The target was YxiS, from Bacillaceae.

Target sequence: MKDRVIENYQRDEEMMILIFAQWCVNHDLNPVDIYERAYPSQKNNEALKKAIDLTVSKEEADHIPNETLLAALSMFGNEELAFVVSEIKKKG

Starting nanobody, numbered sequentially along the chain: QLQLVESGGGLVQAGGSMRLSCAASRNIRQDDVGWHRQAPGKQRELVAKILLKFTDYADSVKGRFTISRDNTKNTVYLQMNSLKVEDTAVYYCAASLLGSDEVYWGQGTQVTVSS

Predicted starting complex, target first:
Amino acid sequence: MKDRVIENYQRDEEMMILIFAQWCVNHDLNPVDIYERAYPSQKNNEALKKAIDLTVSKEEADHIPNETLLAALSMFGNEELAFVVSEIKKKG
Amino acid sequence: QLQLVESGGGLVQAGGSMRLSCAASRNIRQDDVGWHRQAPGKQRELVAKILLKFTDYADSVKGRFTISRDNTKNTVYLQMNSLKVEDTAVYYCAASLLGSDEVYWGQGTQVTVSS
């Protein structure tokens, strides 16, 4: 019972990371570089590596609204990453 | 705000094939879209899901079912091959945009597999 709930949460987090990676691709940003800006002590993220392989090209993807990404990041407690993303769009 | 309409269900003999369609009222190319099913007396279970290049399947349908998407038609498909009597269920399409706690469901389509 408890293991199934934890497993579902971890799977949902993987989908959030995938959307983040795709957002980066859509904006010609390197997802690894952006992630490292938020979490400089976390240099090796296997979930992010897997997510990058599952993205599509900018030309094949549709627009991902910034608000959608920011809400997803906040839902999973990724406030440092949300801040970095928001600062990029503030300058853009 | 999102409407999903399933179609393609019906009666099919065991060993046969059937394709279900889930038509969306808007672009769902970057939604987390899944097919679920519920047999009588059983809990609803995830059968297949798709998000970008990611696909995943329940163990009971791996190798027999294929989920796919046609973004030009805002439609997600479930191709079901080598159907078994135990695949008999109402099949539901569900979609959610990550960052939202809203899950939108279709009304379901009945699939009945006869021996």
């Amino acid at each position: 019972m408890k293991d199934r709930v934890i497993e579902n949460y971890q799977r949902d987090e993987e989908m959030m990371i995938l959307i983040f990676a795709q957002w980066c691709v859509n904006h010609d940003l390197n997802p690894v570089d952006i992630y490292e800006r938020a979490y400089p002590s976390q240099k090796n993220n296997e979930a992010l590596k897997k997510a990058i392989d599952l993205t599509v090209s900018k030309e094949e993807a549709d627009h991902i609204p910034n608000e959608t990404l920011l809400a997803a990041l906040s839902m999973f407690g990724n406030e440092e990453l949300a801040f970095v993303v928001s600062e990029i769009k503030k300058k853009g | 705000q999102l409407q999903l309409v399933e179609s393609g269900g019906g009666l099919v003999q065991a060993g046969g094939s059937m394709r279900l369609s889930c038509a969306a009222s808007r672009n769902i190319r970057q939604d987390d879209v899944g097919w679920h099913r519920q047999a009588p007396g059983k809990q609803r279970e995830l059968v297949a899901k798709i998000l970008l290049k990611f696909t995943d399947y329940a163990d009971s349908v791996k190798g027999r079912f294929t989920i796919s998407r046609d973004n030009t038609k805002n439609t997600v498909y479930l191709q079901m091959n080598s159907l078994k009597v135990e695949d008999t269920a109402v099949y539901y399409c569900a979609a959610s945009l990550l960052g939202s706690d809203e899950v939108y469901w279709g009304q379901g389509t009945q699939v009945t597999v006869s021996s």

Every structure and outcome below is a computational prediction, and none has been tested in the laboratory.

## Candidate 1: L52K and L97M

The starting nanobody, the first template, received two swaps, L52K and L97M. Its Leu52, in CDR2, had rested against target Leu18 and Gln22, and its Leu97, in CDR3, against target Thr68.

Predicted affinity fell sharply, and the template was kept. The binder could no longer be placed reliably on the target. A charged lysine beside hydrophobic Leu18 was a plausible cause, although the two swaps could not be judged separately.

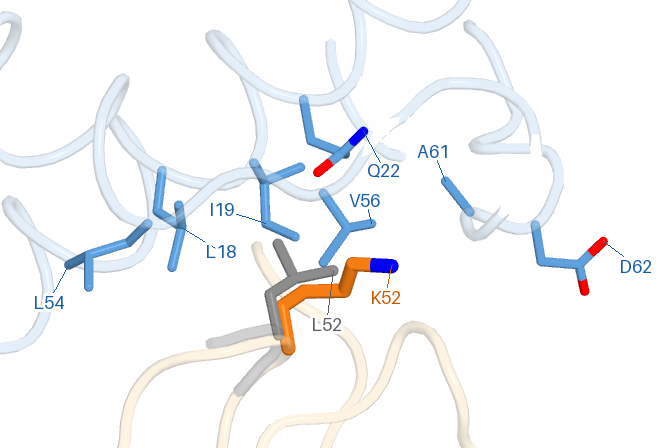
L52K laid onto the template's pose near target Leu18 and Gln22, with the old side chain gray, the new one orange and target residues blue. Each close-up shows one of several predicted models, with close polar atoms joined by dashes; some don't hold up in repeat predictions, and the text doesn't count them.

## Candidate 2: S100A

S100A removed the hydroxyl from CDR3 Ser100, which had only grazed target Met75.

The swap was predicted to be neutral and was not retained. Ala100 made no consistent contact with the target, and the hydroxyl had probably contributed little.

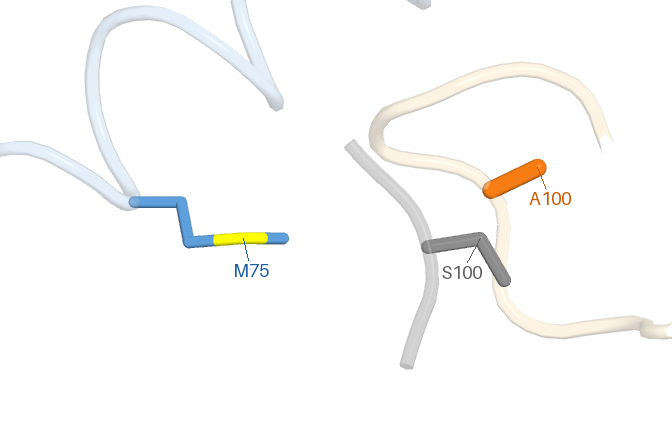
S100A beside target Met75.

## Candidate 3: R29S and L51D

R29S shortened CDR1 Arg29, which had leaned on target Asp62. L51D put a carboxylate at CDR2 Leu51, which had touched Met15, Leu18 and Ile19 on a target helix.

This candidate ranked far lower and was set aside. No dependable binding arrangement emerged. Stripping water from an aspartate to place it among hydrophobic side chains would be costly, though losing the arginine may also have mattered.

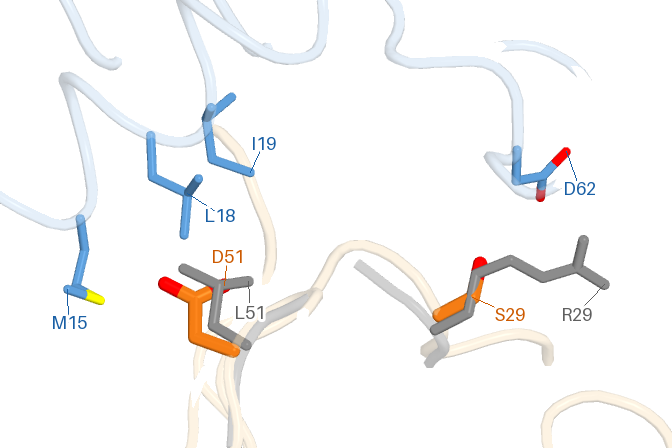
R29S and L51D laid onto the template's pose, with target Met15, Leu18, Ile19 and Asp62.

## Candidate 4: L52F and L98F

L52F and L98F turned two binder leucines into phenylalanines. Leu52 had contacted target Leu18 and Gln22, while Leu98, in CDR3, had sat among target Met15, Met16, Ile19 and Ala72.

The pair brought a predicted gain, and this candidate became the template. Phe52 kept its neighbours and added target Ile19 and Val56, whereas Phe98 touched the same four residues as the leucine. Elsewhere, binder Arg29 lost contact with target Asp62. The larger rings probably filled this mostly hydrophobic surface better, but neither swap could be credited alone.

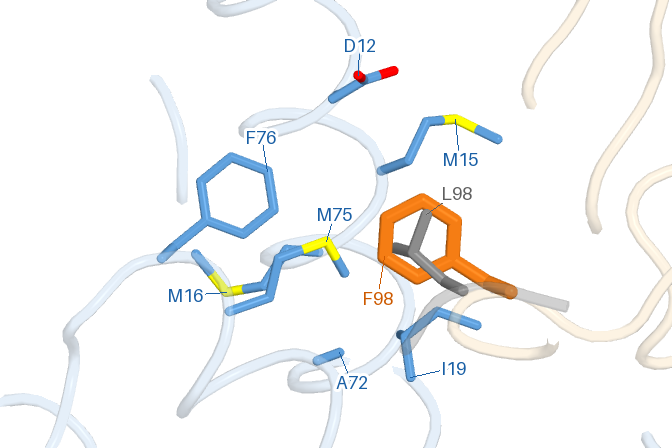
L98F among target Met15, Met16, Ile19, Ala72 and Phe76.

## Candidate 5: F52Y

F52Y added a hydroxyl to binder Phe52, whose ring had lain against target Leu18, Ile19, Gln22 and Val56.

The result was a large predicted loss, so phenylalanine stayed. The modelled complex was too uncertain to assign contacts. The tip of the ring may have had no room for another atom, or the hydroxyl may have been buried without a hydrogen-bond partner.

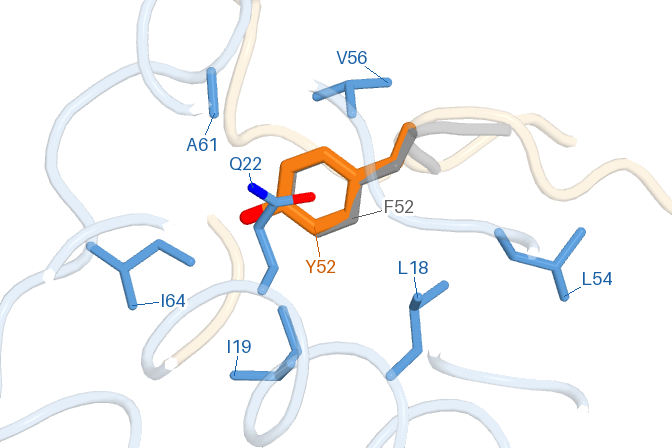
F52Y laid onto the template's pose, with target Leu18, Ile19, Gln22 and Val56.

## Candidate 6: L51F

L51F enlarged binder Leu51, the CDR2 residue facing target Met15, Leu18 and Ile19.

The swap was predicted to be strongly deleterious and was dropped. The binder's position became uncertain. Since both side chains are hydrophobic, size or shape was the likely problem: a rigid ring may not have fitted against the helix.

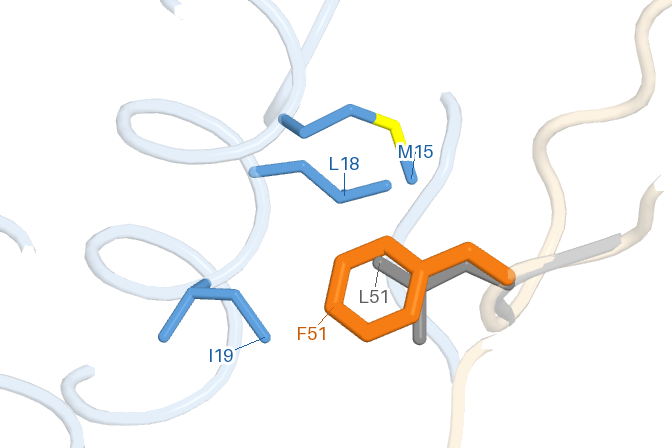
L51F laid onto the template's pose, facing target Met15, Leu18 and Ile19.

## Candidate 7: Q30R

Q30R placed a long, positive side chain in CDR1. Binder Gln30 had touched Asp62 and Ile64 in a target loop and hydrogen-bonded to the backbone of His63 between them.

Predicted affinity fell steeply, leaving the template unchanged. No trustworthy complex was obtained. Although nearby Asp62 offered an opposite charge, arginine was probably too long to reproduce the amide's close approach to the backbone.

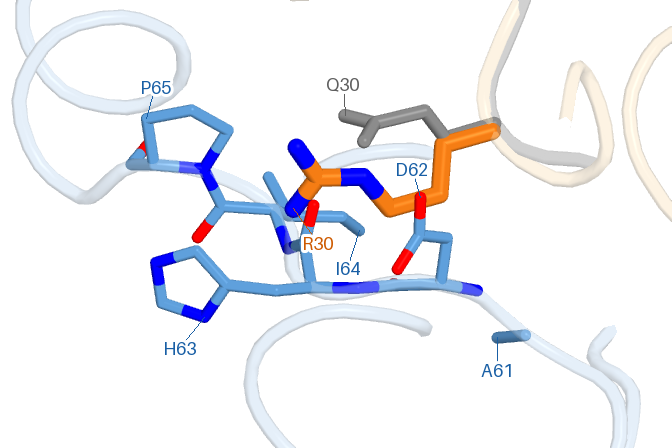
Q30R laid onto the template's pose, beside target Asp62, His63 and Ile64.

## Candidate 8: L51F and F98K

Here L51F was combined with F98K. Binder Leu51 had met target Met15, Leu18 and Ile19, and binder Phe98 had met target Met15, Met16, Ile19 and Ala72.

The combination ranked far below the template and was discarded. It gave no reliable placement. Lysine seemed poorly suited to such hydrophobic neighbours, but L51F alone had already caused a large predicted loss, so the cost of F98K remained unknown.

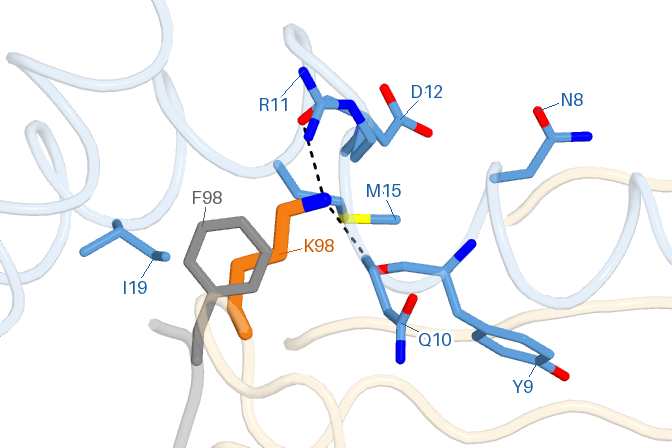
F98K with target Arg11, Asp12, Met15 and Ile19.

## Candidate 9: K53N

K53N replaced CDR2 Lys53, which had lain along target Leu54, Thr55 and Val56 and formed a backbone-to-backbone hydrogen bond with that leucine.

A large predicted loss followed, and lysine was retained. The binder had no well-defined position. Asparagine can in principle make the same backbone bond, so the likelier causes were the loss of lysine's long hydrocarbon stem or a change in the loop's preferred shape.

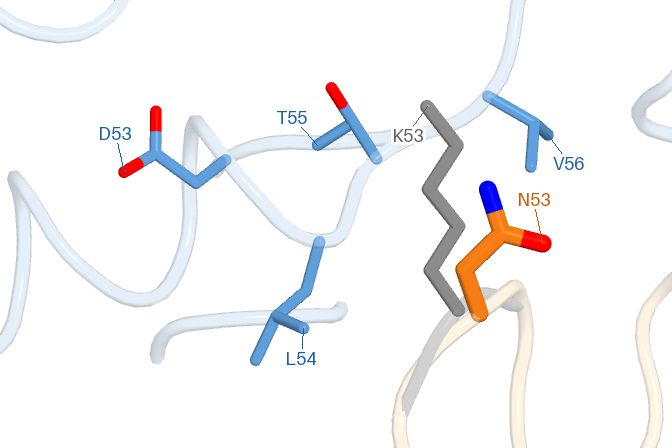
K53N laid onto the template's pose, along target Leu54, Thr55 and Val56.

## Candidate 10: F54L

F54L removed the ring from the binder's Phe54, in CDR2, which had touched the target's Met15 and Leu54.

Predicted affinity stayed about level, and the template stood. The new leucine kept target Leu54 and exchanged Met15 for Leu18. Binder Asp32 picked up target Met15 and binder Phe98 reached target Asp12, while binder Lys53 lost target Thr55. These small adjustments apparently balanced out.

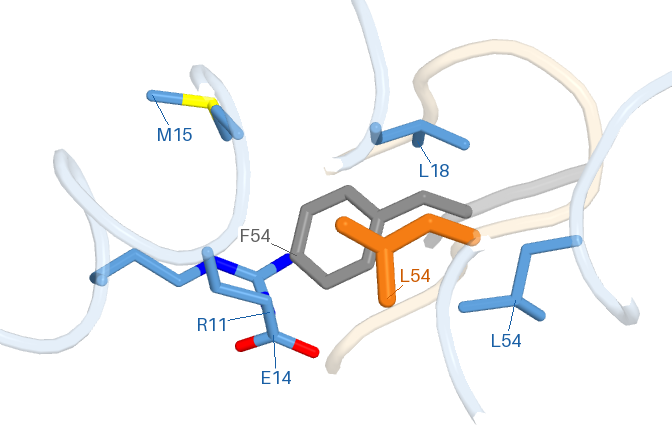
Binder swap F54L near target Met15, Leu18 and Leu54.

## Candidate 11: L51I and F52I

L51I and F52I put isoleucines at adjacent CDR2 positions. Both old residues had touched target Leu18 and Ile19, with Leu51 also reaching target Met15, and Phe52 reaching target Gln22 and Val56.

Together they were predicted to be highly deleterious, and neither was kept. The complex could not be modelled with confidence. Isoleucine branches close to the backbone, so two in a row may have strained the loop or fitted the helix poorly.

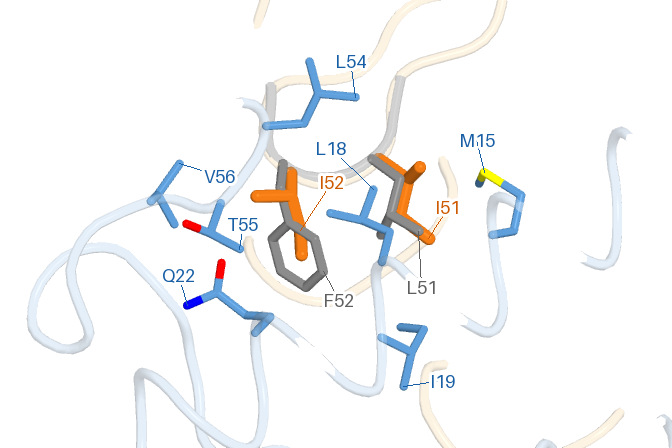
L51I and F52I laid onto the template's pose, with target Met15, Leu18, Ile19, Gln22 and Val56.

## Candidate 12: D56Q

D56Q removed the charge of CDR2 Asp56. This residue had formed a salt bridge with target Arg11 in the starting nanobody but had no persistent contact in the current template.

The candidate ranked about the same and was not adopted. Gln56 also found no stable partner, suggesting that this template depended little on the position.

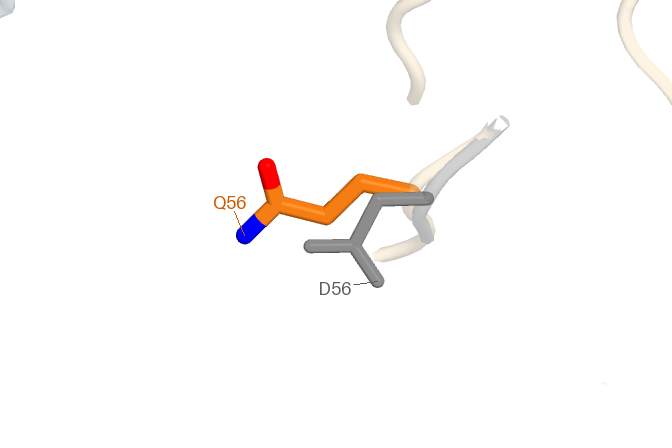
D56Q, with the old binder laid onto the new pose and no target residue near enough to draw.

## Candidate 13: F54Y

F54Y added a hydroxyl to the binder ring that had rested on target Met15 and Leu54.

The predicted effect was neutral, so the template kept phenylalanine. Tyr54 held both contacts, while binder Arg29 regained target Asp62 and binder Lys53 lost target Thr55. Unlike position 52, this site accepted tyrosine, and it had accepted leucine too, probably because it was more open to solvent.

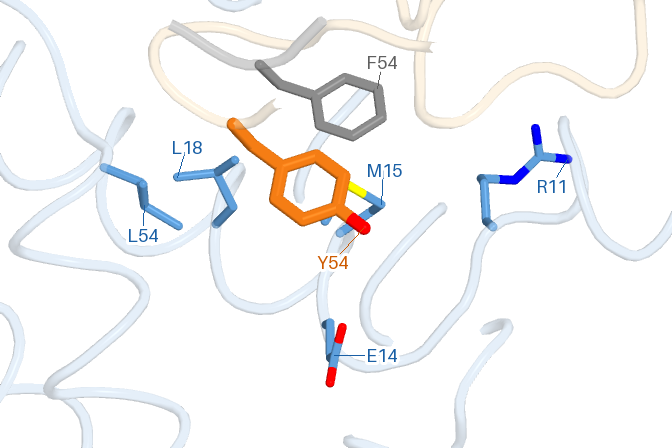
Binder swap F54Y near target Met15, Leu18 and Leu54.

## Candidate 14: Q30N

Q30N shortened binder Gln30 by one methylene while preserving its amide. The glutamine had contacted target Asp62 and Ile64 and hydrogen-bonded to the backbone of target His63.

Predicted affinity rose, making this the new template. Asn30 gave up Ile64 but still touched Asp62, and it hydrogen-bonded to the backbones of both Asp62 and His63. Binder Arg29 also returned to Asp62. Given the result with arginine, a short amide seemed the better match for this target loop.

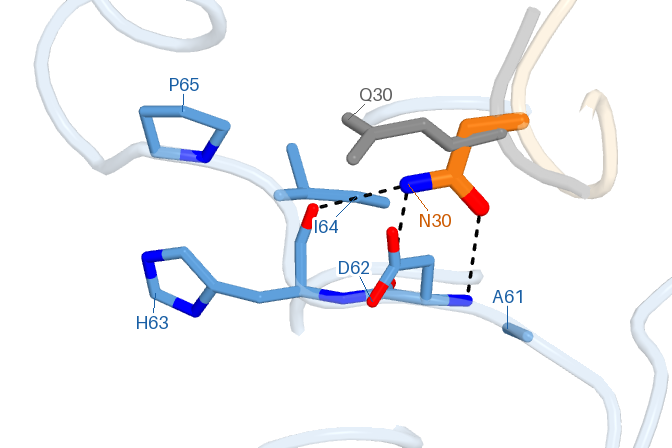
Q30N beside target Asp62, His63 and Ile64.

## Candidate 15: D56P and F98L

D56P introduced a proline into CDR2, and F98L restored the starting leucine in CDR3. In this template, Asp56 had formed a salt bridge with target Arg11, and Phe98 had touched target Met15, Met16, Ile19, Ala72 and Phe76.

The candidate ranked lower and was not carried forward. The binder shifted on the target, and its Asp32 met target Met15. Pro56 had no consistent contact, and Leu98 retained only Ile19. Reduced hydrophobic packing was a likely cause, though the missing salt bridge or proline's backbone constraint could have contributed.

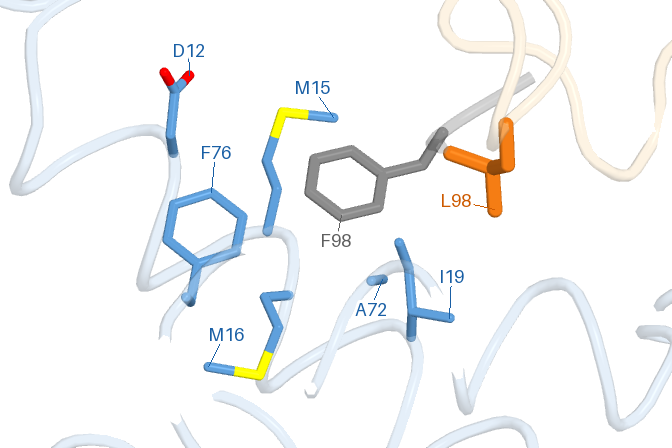
F98L among target Met15, Met16, Ile19, Ala72 and Phe76.

## Candidate 16: F52I and F54M

F52I and F54M replaced both CDR2 phenylalanines. Phe52 had contacted target Leu18, Ile19, Gln22 and Val56, and Phe54 had contacted target Met15 and Leu54.

The outcome was a predicted loss, and the template remained. Ile52 traded target Ile19 for Thr55, while Met54 added target Glu14 and Leu18. Binder Asp32 and Asp56 gained packing against target Met15 and Arg11, respectively. However, binder Lys53 lost its backbone hydrogen bond to target Leu54 and its contact with Thr55. The new contacts apparently did not make up for this disturbance. Tolerance of other swaps at binder position 54 pointed toward F52I as the cause, without isolating it.

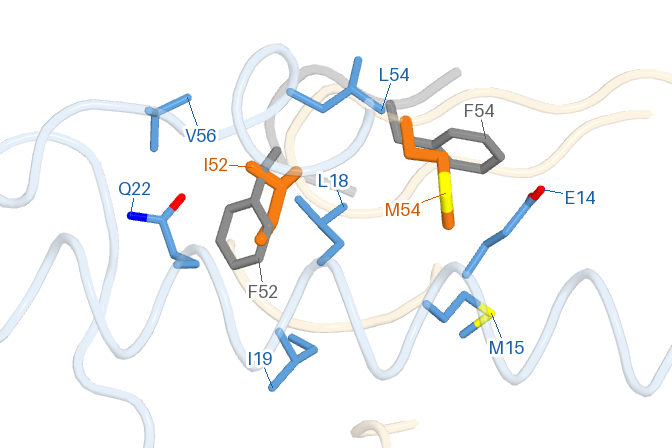
F52I and F54M with target Met15, Leu18, Ile19, Gln22, Leu54 and Val56.

## Candidate 17: G99M

G99M added a long, flexible side chain at CDR3 Gly99, which had made no regular contact with the target.

The swap was predicted to be beneficial and was kept. Met99 settled against target Ala72, Met75 and Phe76. It probably helped by extending the hydrophobic area covered by its binder neighbour, Phe98.

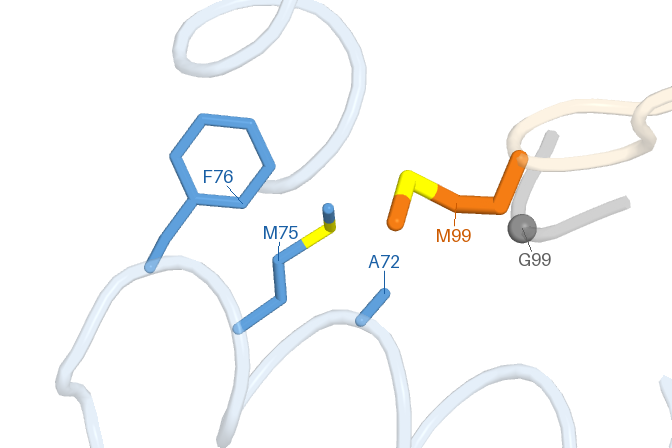
G99M with target Ala72, Met75 and Phe76.

## The final design

Candidate 17 was the best overall. Carrying Q30N, L52F, L98F and G99M, it ranked far higher than the starting nanobody, and its interface was predicted with confidence.

Final sequence: QLQLVESGGGLVQAGGSMRLSCAASRNIRNDDVGWHRQAPGKQRELVAKILFKFTDYADSVKGRFTISRDNTKNTVYLQMNSLKVEDTAVYYCAASLFMSDEVYWGQGTQVTVSS

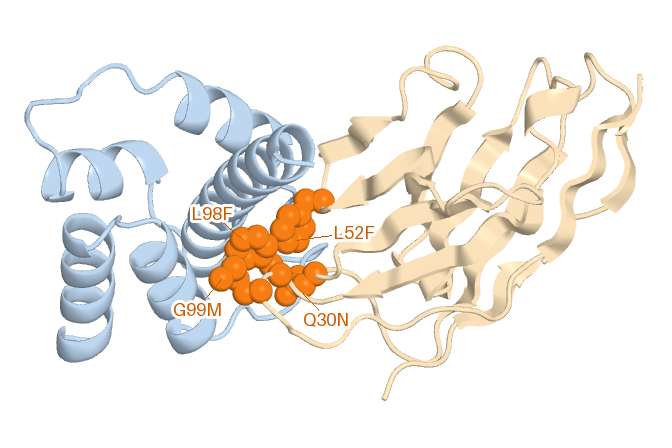
The whole final complex, with the target pale blue, the binder pale orange and side chains that differ from the start as orange spheres.

The predictions favored closely fitted hydrophobic side chains against the target's helices. Binder Phe52 covered target Leu18, Ile19 and Gln22, binder Phe98 lay among target Met15, Met16, Ile19 and Ala72, and binder Met99 extended that coverage to target Met75 and Phe76. At binder position 51, leucine fared best.

Along the target's loops, the predictions favored backbone hydrogen bonds, made by the short amide of binder Asn30 and the main chain of binder Lys53. Binder positions 54 and 100 were more forgiving, and binder Asp56, despite its intermittent salt bridge to target Arg11, could become glutamine with little predicted change.

The clearest binder swaps to avoid were to arginine at 30, phenylalanine at 51, tyrosine at 52 and asparagine at 53. Charged residues at 51, 52 or 98 and isoleucine at 51 or 52 also accompanied predicted losses, although they were tried only in pairs of swaps.